# Mutating a nanobody against a Streptomyces DUF7848 protein

The target is a DUF7848 domain-containing protein from Streptomyces, or possibly one domain of it.

Target sequence: MTRSVMRFVPYKTAQDVTAAPTYEAVCVSGDVEDCGEESGQWLTPHPVEVWMRAHRADTGHGRFRRAFVDYAEVGRAE

Starting nanobody (VHH): QVQLVESGGGLVQAGGTLKLSCAASGSISDINFMAWYRQAPGKQRELVASIDSDGNAYYADSVKGRFTISKDNAENTLYLRMNSLKPEDTAVYYCKALRVRSSKYYQYWGQGTQVTVSS

Predicted complex (target, then binder):
Amino acid sequence: MTRSVMRFVPYKTAQDVTAAPTYEAVCVSGDVEDCGEESGQWLTPHPVEVWMRAHRADTGHGRFRRAFVDYAEVGRAE
Amino acid sequence: QVQLVESGGGLVQAGGTLKLSCAASGSISDINFMAWYRQAPGKQRELVASIDSDGNAYYADSVKGRFTISKDNAENTLYLRMNSLKPEDTAVYYCKALRVRSSKYYQYWGQGTQVTVSS
Repeated sequence: MTRSVMRFVPYKTAQDVTAAPTYEAVCVSGDVEDCGEESGQWLTPHPVEVWMRAHRADTGHGRFRRAFVDYAEVGRAE
Repeated sequence: QVQLVESGGGLVQAGGTLKLSCAASGSISDINFMAWYRQAPGKQRELVASIDSDGNAYYADSVKGRFTISKDNAENTLYLRMNSLKPEDTAVYYCKALRVRSSKYYQYWGQGTQVTVSS
């Protein structure tokens, strides 16, 4: 039985701290289709959290898709 | 109901400075979050800078070190001071506010002010 040997390069992943992450959420509640209301993009999670709670209080909608976007750098572990 | 009106845009050469203002029709001292966004032709609107109710400022990577967001609660005005302007900063700049009161939220947008940076 012949097996291919995969070449392994030891990599490590680190967050690129020179690029600020962004935060946002979209309401995915709804009976027929998603509500679709959005917090918009923010540089910290707090405005998004405040918005989600306010949206739920205003609409009764409790399900959100959150996005956190950051950057990564992949370098050699050596 | 808060109305936001931006001003201070214009044409400036690369390396130049502009100061944008966002005048609010009412008090901003009880507004939870304020921000500047921008939109270049054919691109999506992107966040530039934000400021929270405690006065902490946050910046997109592309403007960090060049732009300063601030607010003056007595004048009900949000500012964006833009130094070392580049042609890539050319866009319509929008002011945004998020206000939360009594289980309701309000997102307010200004109509925008054009910034054009020539090379």

Residues are numbered sequentially along each chain, not by an antibody scheme. The target site includes a helical stretch from His46 to Asp58, the preceding loop from Glu37 to Thr44, loop residues between Asp16 and Ala20, and Tyr71 on a strand.

All structures and binding effects described here are computed, not measured. Each round mutates the parent sequence, meaning the best nanobody so far, and is compared with it. The starting nanobody has no reliably modelled binding pose.

## Round 1: Asp54Leu

Asp54Leu, in CDR2, is computed to be unfavorable. It replaces a negative charge with a hydrophobic branch, but neither version settles into a dependable pose, so contacts cannot explain the difference. Asp54 stays.

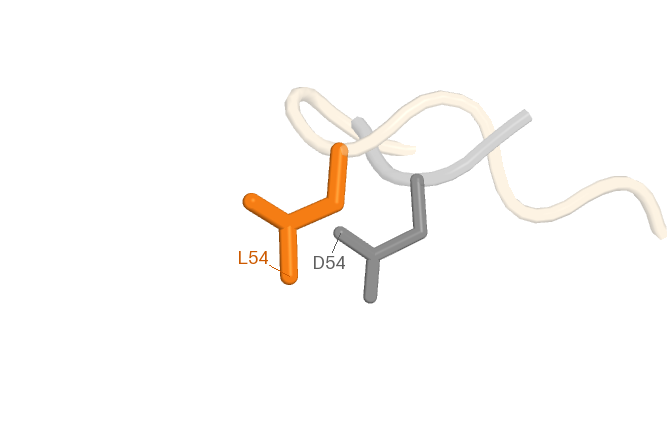
Asp54Leu, with the old side chain gray and the new one orange; target residues, blue in these close-ups, are too distant to appear here. Each close-up shows one of several predicted models, with close polar atoms joined by dashes; the discussion ignores those that don't recur across predictions.

## Round 2: Ala35Phe

With Ala35Phe in CDR1, predicted affinity decreases. A large ring in place of a methyl group leaves the pose uncertain, and Ala35 is kept.

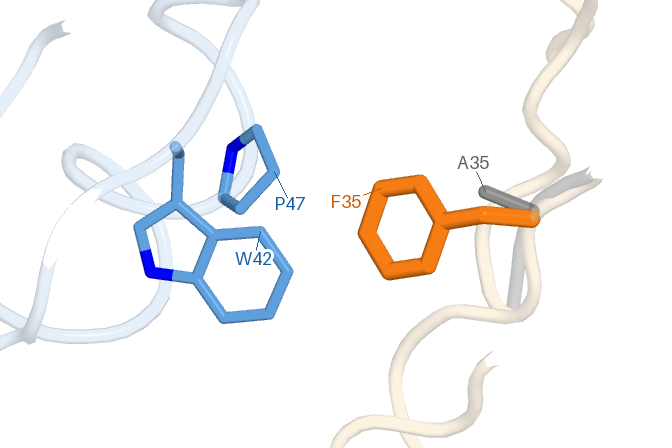
Ala35Phe with target Trp42 and Pro47, the old binder laid onto the new pose.

## Round 3: Tyr58Met/Tyr105Arg

The calculation disfavors Tyr58Met/Tyr105Arg. The pair removes aromatic rings from CDR2 and CDR3 and adds a positive charge. No trustworthy pose emerges, and the two effects cannot be separated. Both tyrosines remain.

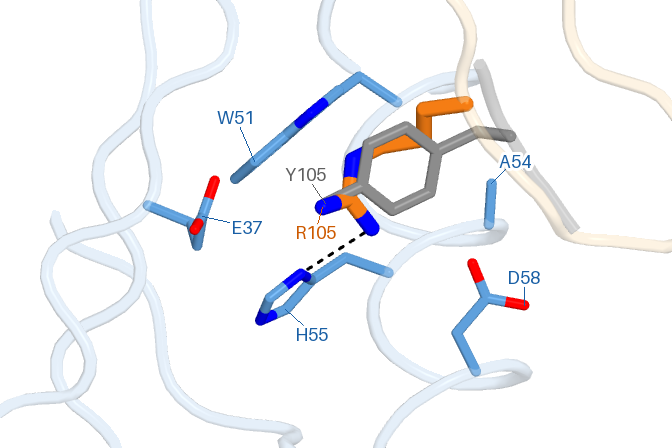
Tyr105Arg with target Glu37, Trp51, Ala54, His55 and Asp58.

## Round 4: Lys104Arg/Gln107Thr

The Lys104Arg/Gln107Thr variant is expected to be a weaker binder. These CDR3 mutations preserve a positive charge and shorten a polar side chain, and the complex remains ill defined. Both are discarded.

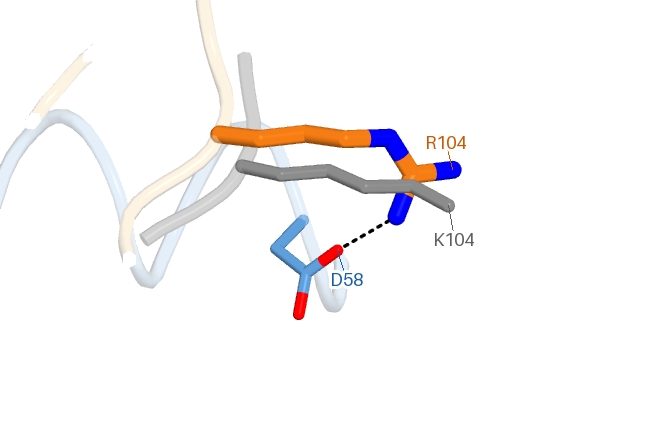
Lys104Arg with target Asp58.

## Round 5: Phe33Glu

Predicted affinity decreases with Phe33Glu, which trades a CDR1 ring for a carboxylate. Again there is no reliable interface to interpret, and the starting nanobody remains the parent sequence.

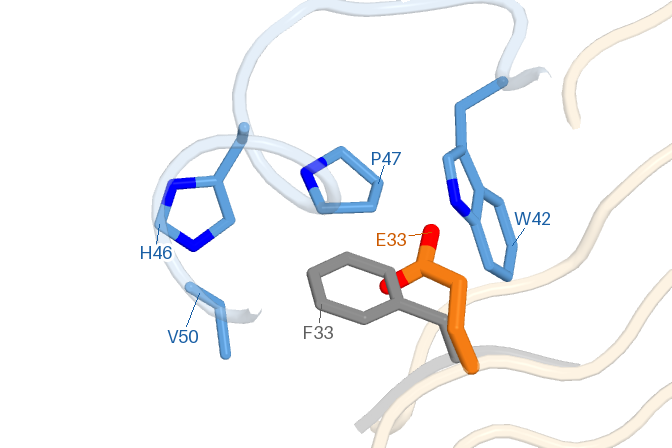
Phe33Glu with target Trp42, His46, Pro47 and Val50.

## Round 6: Leu98Phe

Leu98Phe, in CDR3, is computed to be favorable. A well-defined pose now appears, with Phe98 resting against target Trp42, Val50 and Trp51. These side chains offer a broad hydrophobic surface, which a flat ring probably covers better than leucine does. Phe98 joins the parent sequence.

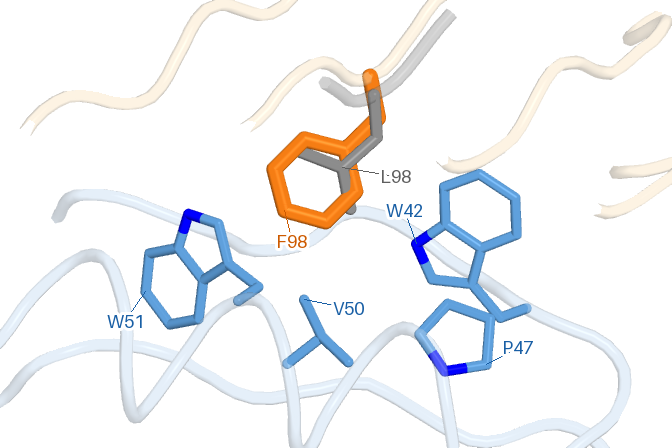
Leu98Phe with target Trp42, Pro47, Val50 and Trp51.

## Round 7: Asn32Asp/Gln107Phe

Asn32Asp/Gln107Phe is favored by the calculation. Gln107 hydrogen-bonds to the backbone of target Glu38, whereas Phe107 lies against target Ser39 and Trp51. CDR1 position 32 has no consistent partner as either residue. Elsewhere, nanobody Ala35 leaves target Trp42, and nanobody Lys96 loses its hydrogen bond to the backbone of target Ser39.

A second ring on target Trp51 plausibly outweighs these losses, although the pairing prevents crediting either mutation alone. Both are carried forward.

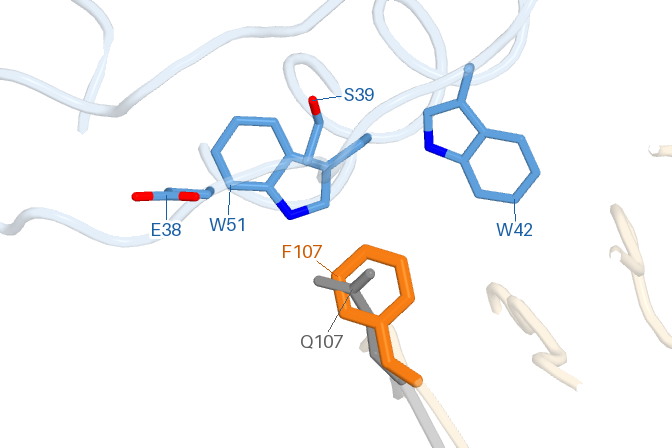
Gln107Phe with target Glu38, Ser39, Trp42 and Trp51.

## Round 8: Phe98Met/Phe107Thr

Predicted affinity decreases sharply with Phe98Met/Phe107Thr. In the parent sequence, Phe98 touches target Trp42, Pro47, Val50 and Trp51, while Phe107 covers target Ser39 and Trp51. With flexible methionine and small, polar threonine, the pose becomes unreliable. This suggests that the rings together anchor CDR3, and both are retained.

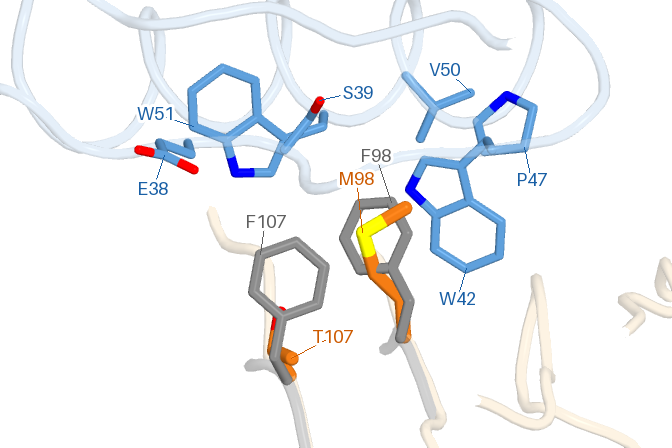
Phe98Met/Phe107Thr with target Glu38, Ser39, Trp42, Pro47, Val50 and Trp51.

## Round 9: Phe33Ser/Asp54Leu

Phe33Ser/Asp54Leu is computed to be strongly unfavorable. Phe33 sits against target Trp42, His46, Pro47 and Val50, while nanobody Asp54 makes no lasting contact. The double mutant has no dependable pose. Loss of the ring's packing is the likelier cause, but this pair cannot establish that. Neither mutation is kept.

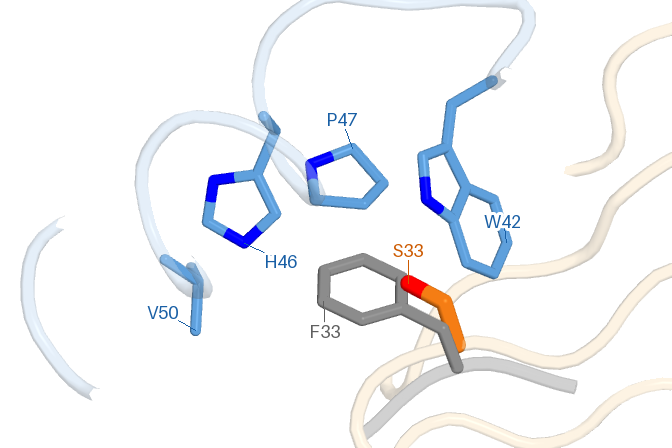
Phe33Ser with target Trp42, His46, Pro47 and Val50.

## Round 10: Tyr105Ile/Phe107Tyr

Tyr105Ile/Phe107Tyr is expected to give a weaker binder. Tyr105 lies along target Trp51, Ala54, His55 and Asp58 and hydrogen-bonds to His55; Ile105 reaches only Trp51. At position 107, tyrosine meets target Trp42 instead of Ser39 and Trp51. Nanobody Ser103 also loses contact with target Ala57, and the salt bridge from nanobody Lys104 to target Asp58 breaks.

CDR3 appears to loosen its hold on the helix, perhaps because isoleucine lacks tyrosine's reach and hydroxyl. The parent sequence stands.

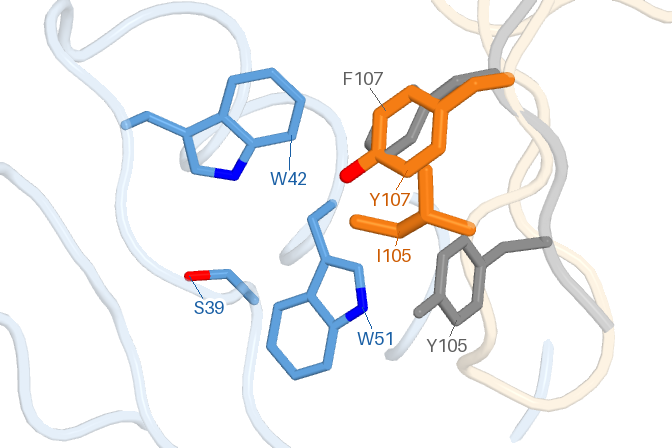
Tyr105Ile/Phe107Tyr with target Ser39, Trp42 and Trp51, the old binder laid onto the new pose.

## Round 11: Phe33Ser

Phe33Ser alone is heavily disfavored by the calculation. Without the ring against target Trp42, His46, Pro47 and Val50, the pose is again uncertain. In this parent sequence, the serine is therefore enough to reproduce the result of round 9. Phe33 is retained.

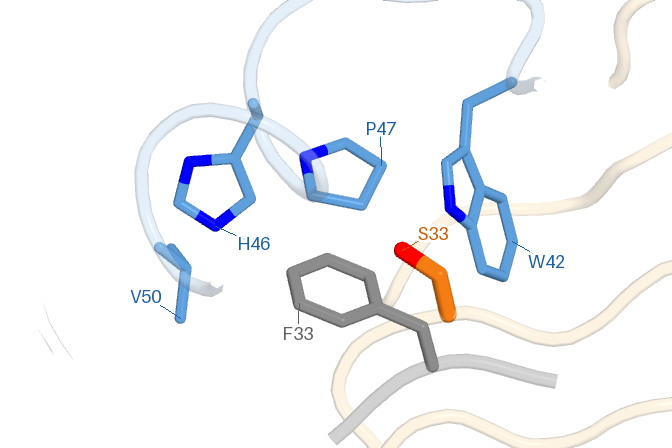
Phe33Ser with target Trp42, His46, Pro47 and Val50.

## Round 12: Tyr59Trp/Phe107Trp

With Tyr59Trp/Phe107Trp, predicted affinity decreases. CDR2 position 59 only grazes target Ala20 and Leu43 with either ring. Trp107 keeps the contacts with target Ser39 and Trp51 and adds Trp42. Nanobody Ala35 and Lys96 regain the contacts lost in round 7, and framework Leu47 reaches target Gln41.

These gains do not explain the outcome, a reminder that more contact need not mean a better fit. Both mutations are dropped.

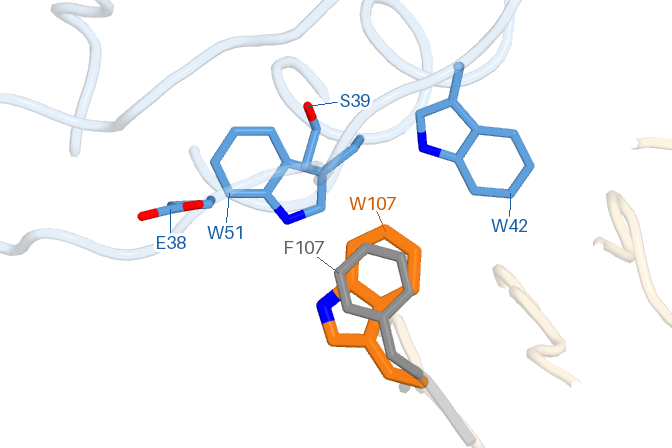
Phe107Trp with target Glu38, Ser39, Trp42 and Trp51.

## Round 13: Tyr105Ser/Phe107Leu

The Tyr105Ser/Phe107Leu variant is expected to be a much weaker binder. It removes two rings that touch target Trp51, along with the tyrosine that hydrogen-bonds to target His55, and no reliable pose survives. The smaller side chains presumably cover too little of the helix. The parent sequence is unchanged.

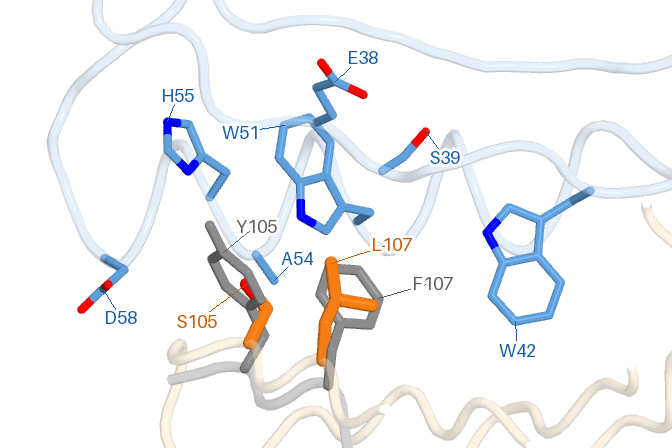
Tyr105Ser/Phe107Leu with target Glu38, Ser39, Trp42, Trp51, Ala54, His55 and Asp58.

## Round 14: Phe33Ser/Tyr59Asp

Predicted affinity increases greatly with Phe33Ser/Tyr59Asp. Ser33 keeps contact with target Trp42 and Pro47 but gives up His46 and Val50. Asp59, like the tyrosine, only brushes target Ala20 and Leu43. Nanobody Asp32 now hydrogen-bonds to target His46, and nanobody Ala35 and Leu47 meet target Trp42 and Gln41, respectively. Nanobody Val100 loses target Ala54.

A smaller residue at 33 may let CDR1 settle closer, yet the same serine is strongly unfavorable in the calculation for round 11. Asp59 is the only difference between those variants, and its marginal contacts do not explain the reversal. Because Tyr59Asp is not tested alone, the gain is best assigned to the combination. Both mutations enter the parent sequence.

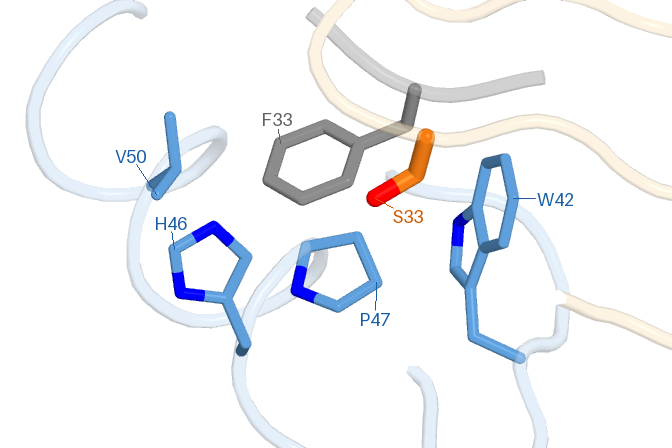
Phe33Ser with target Trp42, His46, Pro47 and Val50.

## Round 15: Ser33Gly/Phe107Gly

Ser33Gly/Phe107Gly is computed to be highly unfavorable. Gly33 loses target Pro47 and scarcely reaches Trp42, while Gly107 has no stable contact in place of those with target Ser39 and Trp51. Hydrogen bonds from nanobody Asp32 to target His46 and from nanobody Ser50 to the backbone of target Leu43 disappear, and Phe98 separates from target Trp51.

Glycine removes packing surface and adds backbone flexibility, which may explain why the losses spread. Neither mutation is adopted.

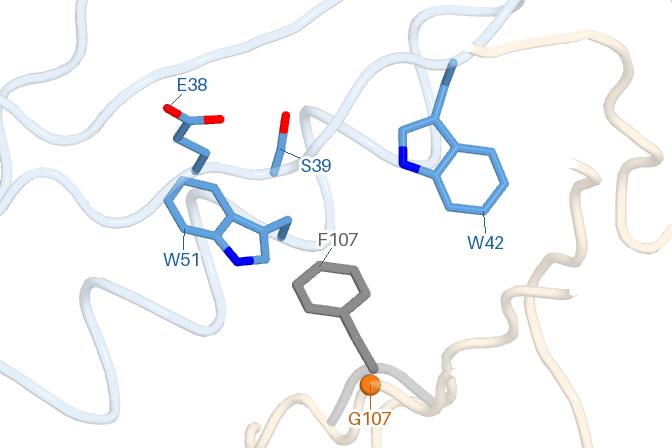
Phe107Gly with target Glu38, Ser39, Trp42 and Trp51.

## Round 16: Phe107Leu

The calculation strongly disfavors Phe107Leu. Replacing the ring that covers target Ser39 and Trp51 leaves no dependable pose. This single mutation isolates position 107: hydrophobicity alone is insufficient, and phenylalanine's size and flat shape probably matter. Phe107 stays.

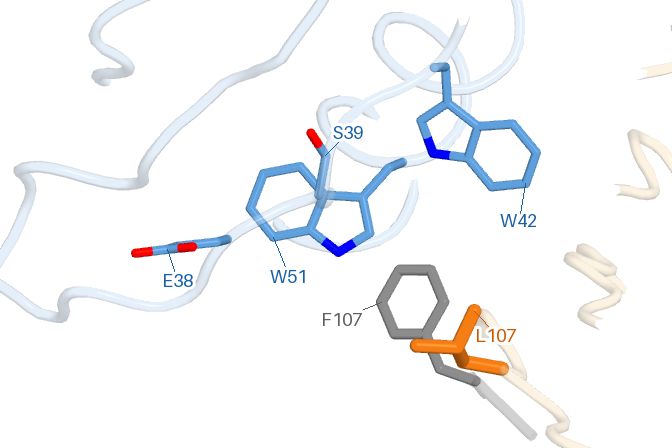
Phe107Leu with target Glu38, Ser39, Trp42 and Trp51.

## The resulting nanobody

The best design comes from round 14 and carries Asn32Asp/Phe33Ser/Tyr59Asp/Leu98Phe/Gln107Phe. It has a confidently modelled interface and is expected to be a much stronger binder than the starting nanobody.

Final sequence: QVQLVESGGGLVQAGGTLKLSCAASGSISDIDSMAWYRQAPGKQRELVASIDSDGNAYDADSVKGRFTISKDNAENTLYLRMNSLKPEDTAVYYCKAFRVRSSKYYFYWGQGTQVTVSS

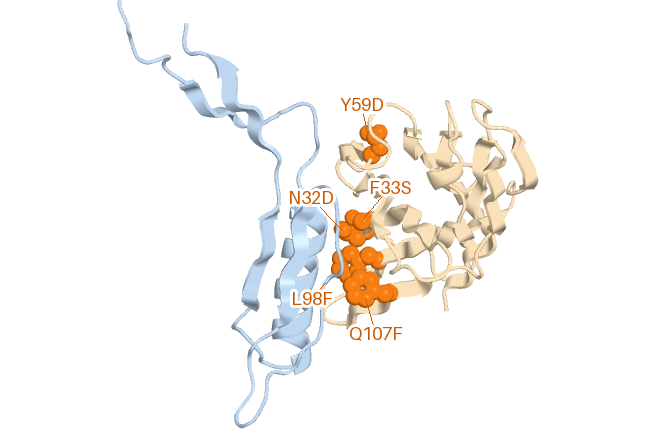
The whole final complex, with the target pale blue, the nanobody pale orange and the side chains that differ from the start as orange spheres.

## What this target wants from a binder

The predictions favor aromatic CDR3 side chains on the hydrophobic surface around target Trp42, Pro47, Val50 and Trp51. Phenylalanines at nanobody positions 98 and 107 have the clearest support, each from a single mutation. Nanobody Tyr105 extends the coverage and hydrogen-bonds to target His55, while Lys104 pairs with target Asp58.

Around this core, the model uses small and polar residues. Nanobody Ser33 and Ala35 fit against target Trp42, with the serine favored only alongside Asp59. Nanobody Asp32 and Ser53 hydrogen-bond to target His46, Asp52 to target Thr44, and Tyr37 and Ser50 to the target loop's backbone. Farther out, nanobody Tyr58 rests on target Ala20, Leu43 and Thr44, and framework Lys64 forms a salt bridge with target Asp16. Most of these peripheral contacts are not tested individually.

The calculations argue against replacing the CDR3 rings with smaller or more flexible side chains. Larger rings at 107, tried only in pairs, bring no predicted benefit either. They also warn against judging a mutation apart from its background, since Ser33 accompanies both large predicted losses and a large predicted gain.